Designing a nanobody against a NifU N-terminal domain protein

The target is a NIF system FeS cluster assembly NifU N-terminal domain-containing protein from Gammaproteobacteria: MNPYSVRVREYFAEAAHAGDVAGGVSVLVDEQDVCLQFSASAEGDRVGAMRFRARACPHVIAAAEAACAALEGRPAADLIEFSARDLMDNLSVPVEKTGRILVLEDAIRALGQQVATDTGP

The starting nanobody, numbered sequentially along its chain, is: QVQLVESGGGLVQAGGSLRLSCTASGRTFSILDMAWFRQAPGKEREFLATVLWSSGNAYYMDSVKGRFTISRDKGKNTVYLQMDSLKPEDTAVYYCTAFIYNGNFYDYWGQGTQVTVSS

The predicted pose of the binder on its target:
Amino acid sequence: MNPYSVRVREYFAEAAHAGDVAGGVSVLVDEQDVCLQFSASAEGDRVGAMRFRARACPHVIAAAEAACAALEGRPAADLIEFSARDLMDNLSVPVEKTGRILVLEDAIRALGQQVATDTGP
Amino acid sequence: QVQLVESGGGLVQAGGSLRLSCTASGRTFSILDMAWFRQAPGKEREFLATVLWSSGNAYYMDSVKGRFTISRDKGKNTVYLQMDSLKPEDTAVYYCTAFIYNGNFYDYWGQGTQVTVSS
């Protein structure tokens, strides 16, 4: 069995970062057959908790889980500079669905901007 | 860069047990999952088990289910493979892998550790 096929299935089925961050900043996008919300707490210049809700294909949900697992606890700058390119390959995303992963990329970058500004008043 | 170092391999009698360990080290990285593979001489590399880093939930191939247990210690960046009821057919080089984010997503591989099960 190819570990990439296991990875998509397990991330989709057991998404540990599904949910909401109460009182955090959030971004919602609804385009290209993707309805996706990211939310996060700001802890200084870092992301604290990071969660998502999605109605999308399994690849988008797996990518959202991977992104949250990767970015939780990291500087907001890492979200602002986030690239989903490697996830497309590592999750074997079909070429016709790459636009959906770019929607996810944009949402994460927007979330990073909000985390960075939430350290204000 | 991230490095994976396996340990715990060796020679064991059939029916015996071994525990493999694999530690990820390097600068600023997040582990998403870790897994074990093996490769016997003249055979293709075989996926065995994976553990999701956040939840600790594991998935096993049927060939090892019930005999092998994968687990992780988040604080030590370490994955384990407890191998019980070992058979001569389990003789192989065992590799750990890690799906890691460090500015990019990438699968890292260890150098492997030899396990030899004598009859």
């Amino acid at each position: 069995m190819n570990p990439y096929s296991v990875r998509v299935r397990e991330y989709f089925a057991e998404a540990a970062h599904a949910g909401d961050v109460a009182g955090g900043v959030s971004v919602l996008v609804d385009e290209q057959d993707v309805c996706l919300q990211f939310s996060a707490s700001a802890e200084g210049d870092r992301v604290g908790a990071m969660r998502f809700r999605a109605r999308a294909c399994p690849h988008v949900i797996a990518a959202a889980e991977a992104a949250c697992a990767a970015l939780e606890g990291r500087p907001a700058a890492d979200l602002i500079e986030f690239s989903a390119r490697d996830l497309m390959d590592n999750l074997s995303v079909p070429v016709e669905k790459t636009g959906r992963i770019l929607v996810l990329e944009d949402a994460i970058r927007a979330l990073g901007q909000q985390v960075a500004t939430d350290t204000g008043p | 860069q991230v490095q994976l170092v396996e340990s715990g391999g060796g020679l064991v009698q059939a029916g015996g047990s071994l525990r493999l360990s694999c530690t990820a080290s390097g600068r600023t990285f997040s582990i998403l999952d870790m897994a074990w593979f093996r490769q016997a001489p003249g055979k293709e590399r075989e996926f065995l088990a994976t553990v999701l880093w956040s939840s600790g939930n594991a998935y096993y191939m049927d060939s090892v289910k019930g005999r092998f247990t994968i687990s992780r210690d988040k604080g030590k960046n370490t994955v384990y493979l407890q191998m019980d009821s070992l058979k001569p057919e389990d003789t192989a080089v065992y590799y750990c892998t890690a799906f890691i984010y460090n500015g990019n997503f990438y699968d890292y591989w260890g150098q492997g550790t030899q396990v030899t099960v004598s009859s």

All structures and binding outcomes here are computer predictions, not measurements.

Q: In the starting nanobody, CDR1 residue S30 hydrogen-bonds to the backbone of target A70, and CDR3 residue F99 rests against target R7, Y11 and N90. What happens with S30D and F99L together?

A: Predicted binding is greatly reduced, and the model cannot place the nanobody reliably. Aspartate lacks serine's hydroxyl and leucine lacks the aromatic ring, so either mutation could be responsible. The starting design remains the parent sequence, the one that new mutations are made in and compared with.

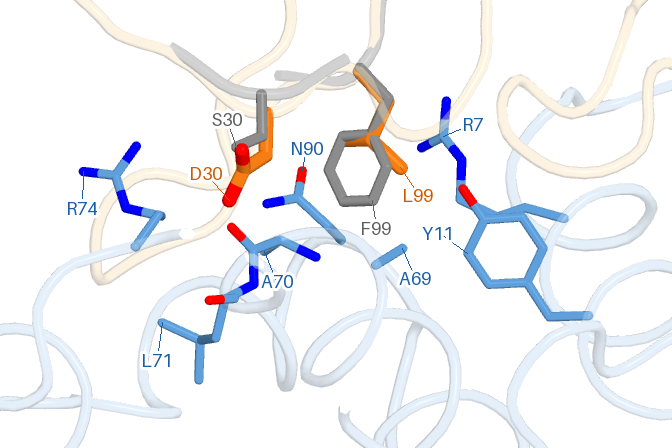
S30D and F99L are laid onto the parent's pose near target R7, Y11, A70 and N90, with old side chains gray, new ones orange and target residues blue. Here and below, any dashes link polar atoms that lie close in one sampled model; a bond that most other predictions lack is treated as absent in the text.

Q: What if F99Y keeps the ring beside target R7, Y11 and N90 and adds a hydroxyl?

A: The design ranks worse and is set aside. Its binding position is uncertain, but one possibility is that the hydroxyl becomes buried without a suitable partner.

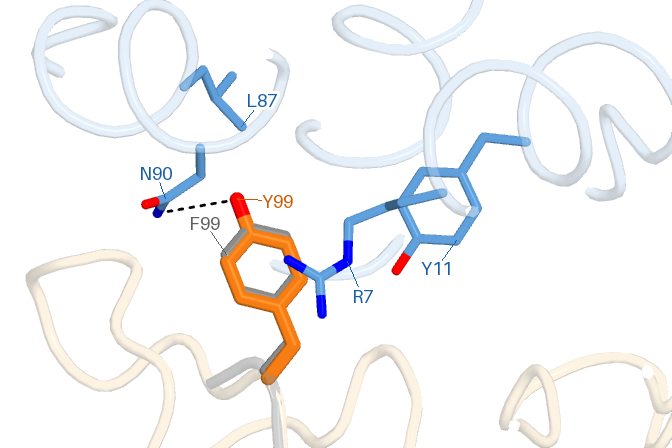
F99Y is shown with target R7, Y11, L87 and N90.

Q: How does S30Y fare, replacing the serine that bonds to the target's A70 backbone with a large aromatic residue?

A: The calculation strongly disfavors it and finds no dependable arrangement for the complex. Tyrosine also has a hydroxyl, but probably holds it too far out to make the same bond. The parent keeps S30.

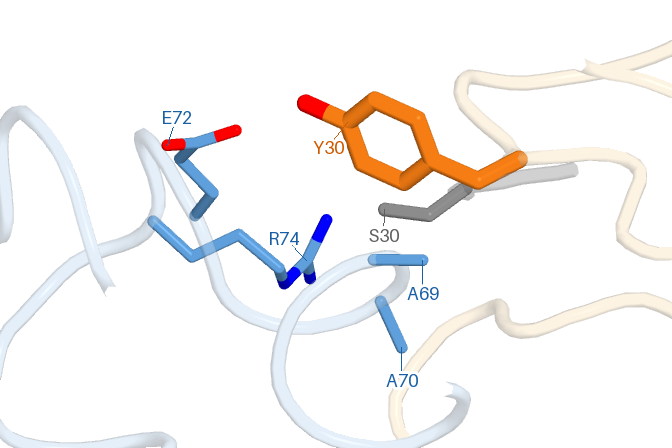
S30Y appears near target A69, A70, E72 and R74.

Q: The binder's L52, in CDR2, lies against target E10 and Y11, while its F99 touches R7, Y11 and N90. What comes of combining L52M with F99W?

A: The modelled interaction gets much stronger, and this design becomes the parent sequence. M52 extends to target E14. W99 keeps the old contacts, reaches target A66, L87 and L91, and hydrogen-bonds to N90, although binder F105 loses its backbone bond to that residue. The larger ring plausibly fills a hydrophobic pocket between helices, but this design alone cannot divide the credit.

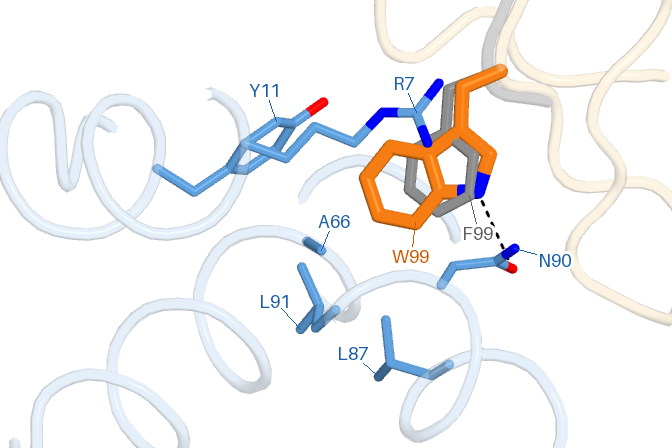
F99W is shown among target R7, Y11, A66, L87, N90 and L91.

Q: Binder S30 now rests on target A70 as well as bonding to its backbone. What does removing the side chain with S30G do?

A: Predicted binding is reduced, so serine stays. G30 only grazes target R74. Binder Y101 gains a backbone hydrogen bond to R74, but W99 slips away from target L91. With tyrosine also disfavored, position 30 seems to suit a small side chain that can donate a hydrogen bond.

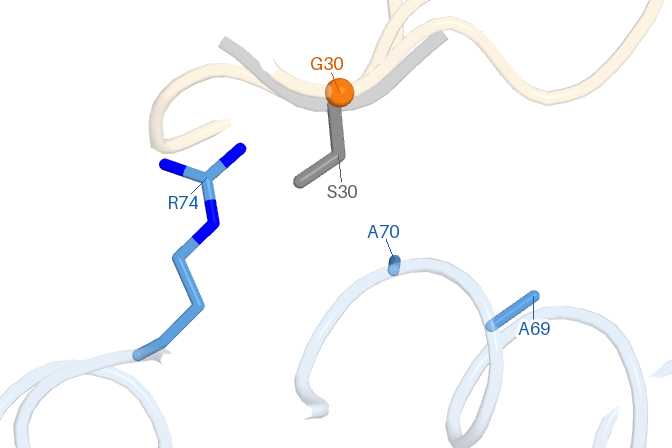
S30G is drawn beside target A69, A70 and R74.

Q: In CDR1, D33 forms a salt bridge with target R7. Does lengthening it with D33E matter?

A: Predicted binding is essentially unchanged. E33 retains the salt bridge, and binder F105 picks up a backbone hydrogen bond to target D86. The flexible arginine can probably meet an acid of either length. The parent retains D33.

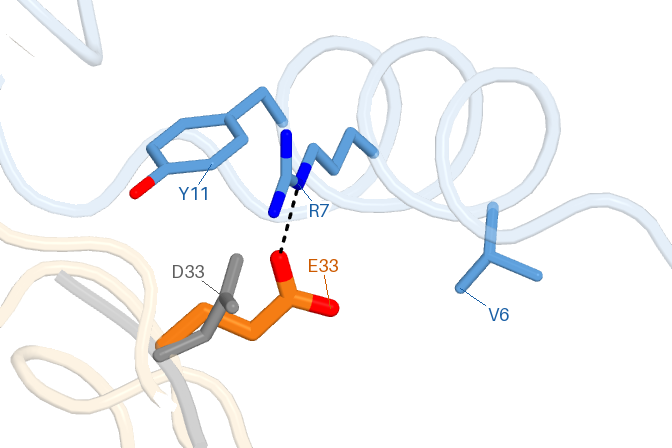
D33E is shown with target V6, R7 and Y11.

Q: CDR2 residue Y59 leans on target V6. What is the effect of a larger ring, Y59W?

A: This design ranks far worse and is dropped. W59 touches target R9 and E10 in addition to V6, so the contacts do not explain the loss. Touching more of the target does not guarantee a better prediction.

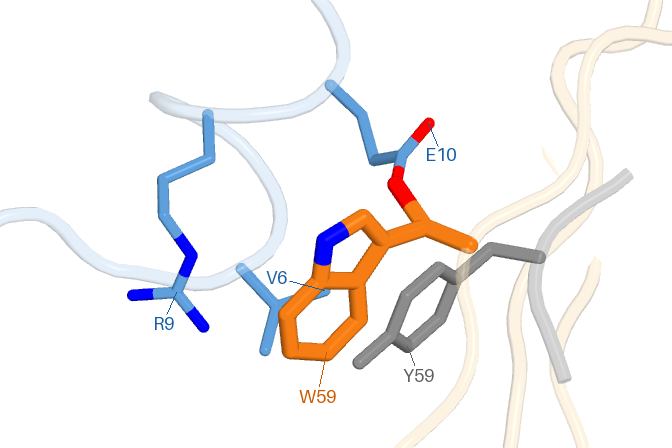
Y59W is pictured against target V6, R9 and E10.

Q: Binder W99 contacts target R7, Y11, A66, L87, N90 and L91, with a hydrogen bond to N90. What if W99F restores phenylalanine while M52 stays?

A: The modelled interaction gets much weaker. F99 reaches only R7, Y11 and N90 and cannot make the hydrogen bond. This isolates tryptophan as an important contributor, probably through its broader surface and ring NH, and the parent keeps it.

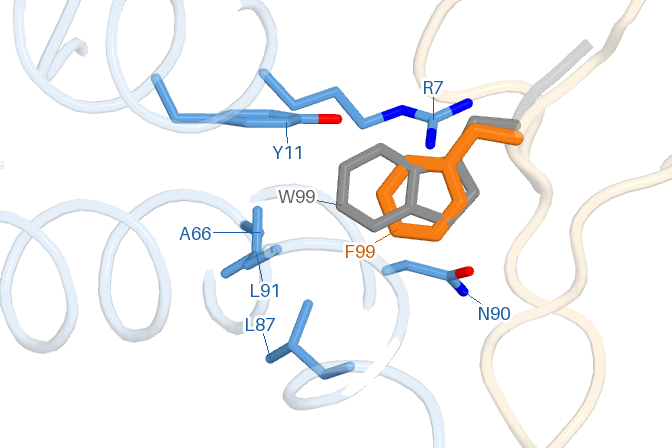
W99F is shown among target R7, Y11, A66, L87, N90 and L91.

Q: In CDR3, F105 sits on target A70, F82 and L87. How does the calculation treat F105H?

A: It strongly disfavors the mutation, which is discarded, and yields no trustworthy pose. Those target residues are all nonpolar, so the smaller, more polar histidine ring is probably a poor match.

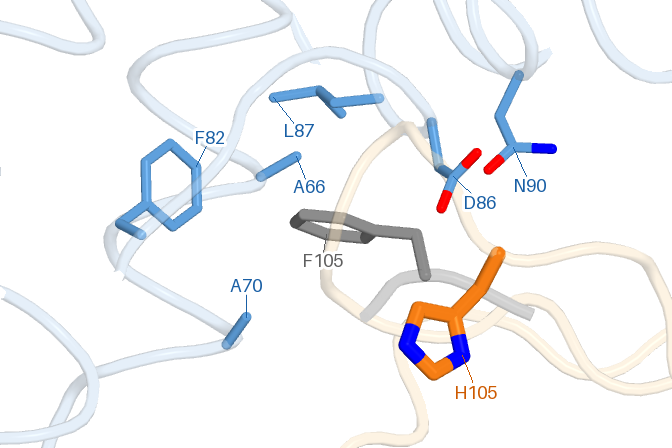
F105H is overlaid on the parent's pose near target A70, F82 and L87.

Q: CDR3 residue N102 only brushes target R74, while F105 covers target A70, F82 and L87. What follows from N102A with F105R?

A: Predicted binding is sharply reduced, with no clear placement of the nanobody, and neither mutation is kept. Putting a charge on a nonpolar patch is the likelier cause, in line with the histidine result, though N102A is not tested alone.

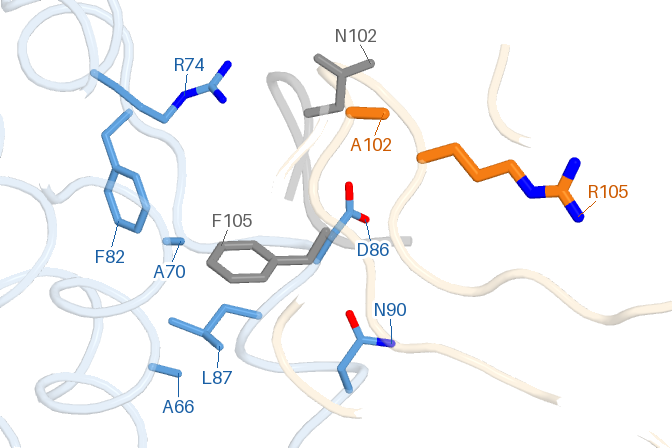
F105R and N102A are laid onto the parent's pose near target A70, R74, F82 and L87.

Q: D107, in CDR3, makes a salt bridge with target R7, hydrogen-bonds to Y4 and N90, and rests against Y4. What happens when D107N removes its charge?

A: Predicted binding is improved, and N107 joins the parent sequence. It keeps the contacts with Y4 and N90 and replaces the salt bridge with a hydrogen bond to R7. Elsewhere, binder S55 gains a backbone hydrogen bond to target E14. Binder D33 already pairs with R7, so a neutral amide may provide the useful bonds without the cost of burying another charge.

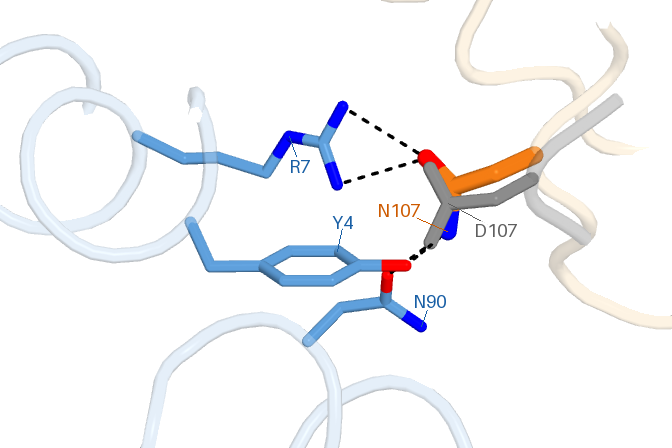
D107N is shown with target Y4, R7 and N90.

Q: Binder M52 lies along target E10, Y11 and E14. What does returning to leucine with M52L do?

A: The design ranks about the same, and the parent keeps methionine. L52 touches the same residues, so either flexible or branched hydrophobic bulk seems adequate here. This suggests that the earlier gain from L52M with F99W comes mainly from the tryptophan.

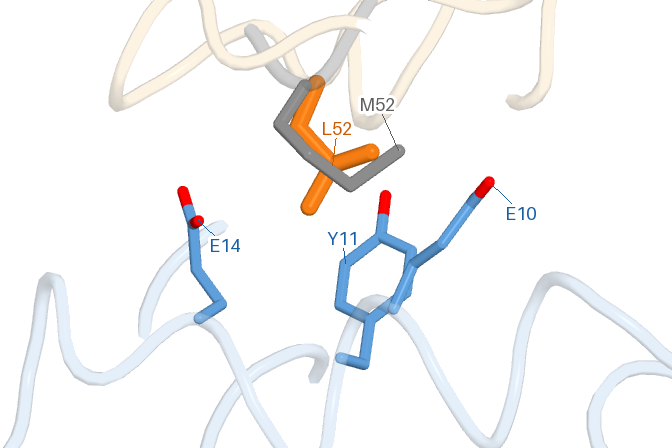
M52L is drawn against target E10, Y11 and E14.

Q: What if W99E puts an acid where the binder's tryptophan meets target R7, Y11, A66, L87, N90 and L91?

A: The design ranks far worse, has no convincing binding position and is abandoned. Although R7 offers a positive charge, much of this pocket is hydrophobic. Glutamate would probably leave it underfilled while shedding water at a high cost.

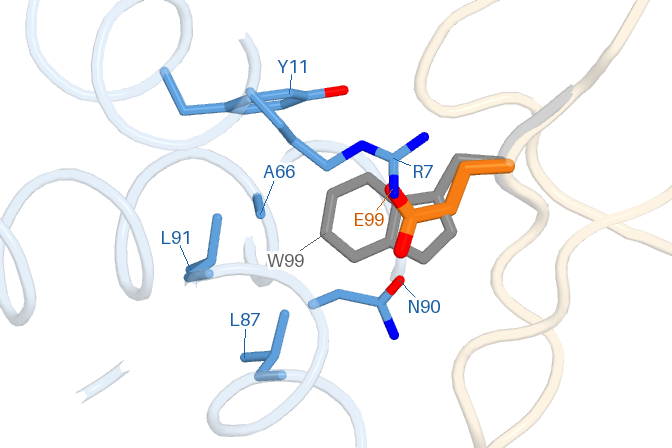
W99E is overlaid on the parent's pose among target R7, Y11, A66, L87, N90 and L91.

Q: Binder D33 has a salt bridge to target R7 and a hydrogen bond to Y11, while G103 in CDR3 just skims target R74. How do D33N and G103S fare together?

A: The pair is strongly disfavored by the calculation, which settles on no reliable pose, so the parent stands. With position 107 already neutral, D33N removes the remaining salt bridge to R7, a plausible cause. However, replacing glycine could also distort CDR3, and the effects cannot be separated.

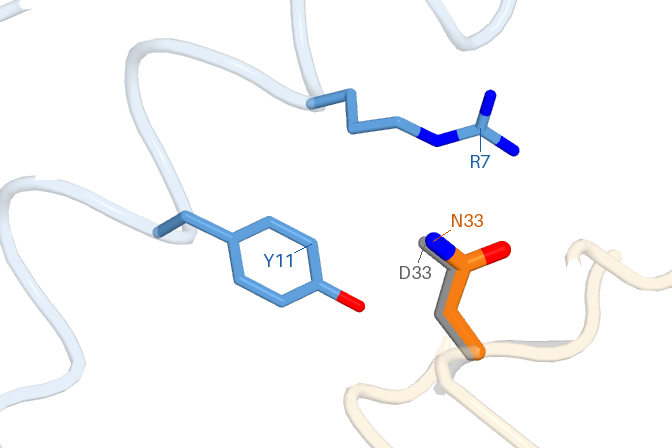
D33N is laid onto the parent's pose beside target R7 and Y11.

Q: With N107 in the parent, W99 still spans target R7, Y11, A66, L87, N90 and L91 and bonds to N90. What does W99F do in this setting?

A: The modelled interaction gets weaker, though less dramatically than before. F99 touches R7, L87 and N90 but loses Y11, A66, L91 and the hydrogen bond. The smaller ring again appears unable to span the pocket, and W99 stays.

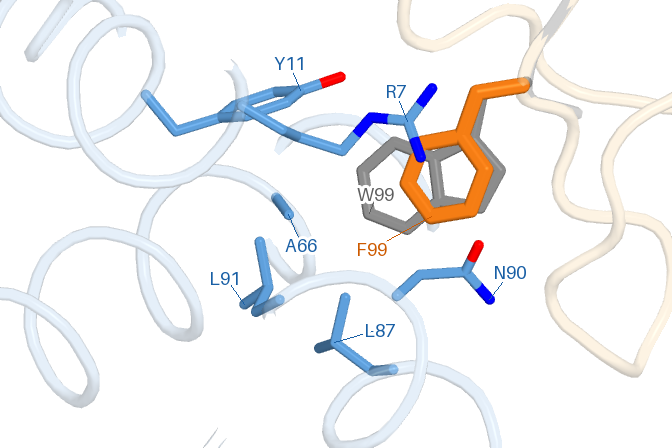
W99F is pictured with target R7, Y11, A66, L87, N90 and L91.

Q: CDR2 residue N57 hydrogen-bonds to target E14. What is the result of N57R, which is longer and positively charged?

A: The design ranks better and becomes the parent sequence. R57 forms salt bridges with target E10 and E14, hydrogen-bonds to the E10 backbone and lies against A13. The glutamates are about a helical turn apart, which probably lets a single arginine engage both.

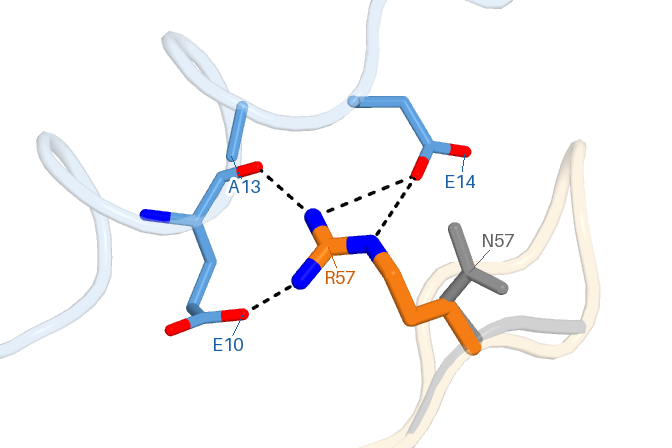
N57R is shown with target E10, A13 and E14.

The best design overall carries L52M, N57R, F99W and D107N. It ranks far better than the start and has a confidently predicted interface. Its sequence is: QVQLVESGGGLVQAGGSLRLSCTASGRTFSILDMAWFRQAPGKEREFLATVMWSSGRAYYMDSVKGRFTISRDKGKNTVYLQMDSLKPEDTAVYYCTAWIYNGNFYNYWGQGTQVTVSS

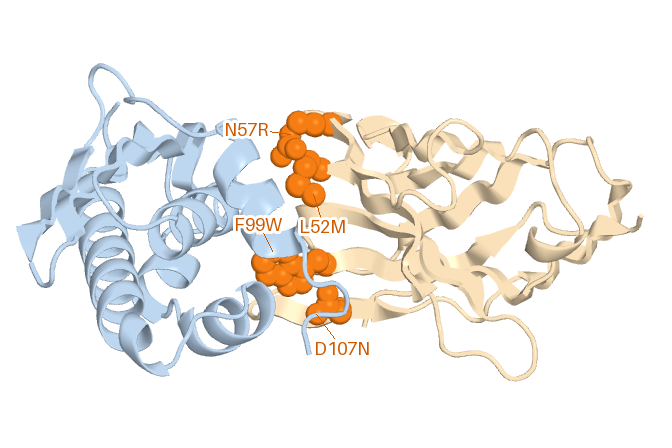
The whole final complex has the target in pale blue, the binder in pale orange and the side chains that differ from the start as orange spheres.

For this target, the predictions favor large hydrophobic rings in CDR3. Tryptophan at binder position 99 fills the pocket bordered by target Y11, A66, L87 and L91 and bonds to N90, while phenylalanine at 105 covers target A70, F82 and L87. Smaller, more polar or charged replacements are disfavored at both positions.

Around that core, the calculation favors arginine at binder position 57, facing target E10 and E14, and neutral asparagine over aspartate at 107, near target R7 and N90. Either acid at binder position 33 pairs with R7, and that charge is probably worth keeping. Position 52 accepts leucine or methionine. The predictions also favor retaining the binder's S30 against target A70 and its Y59 against target V6, and avoiding glycine or tyrosine at 30 and tryptophan at 59.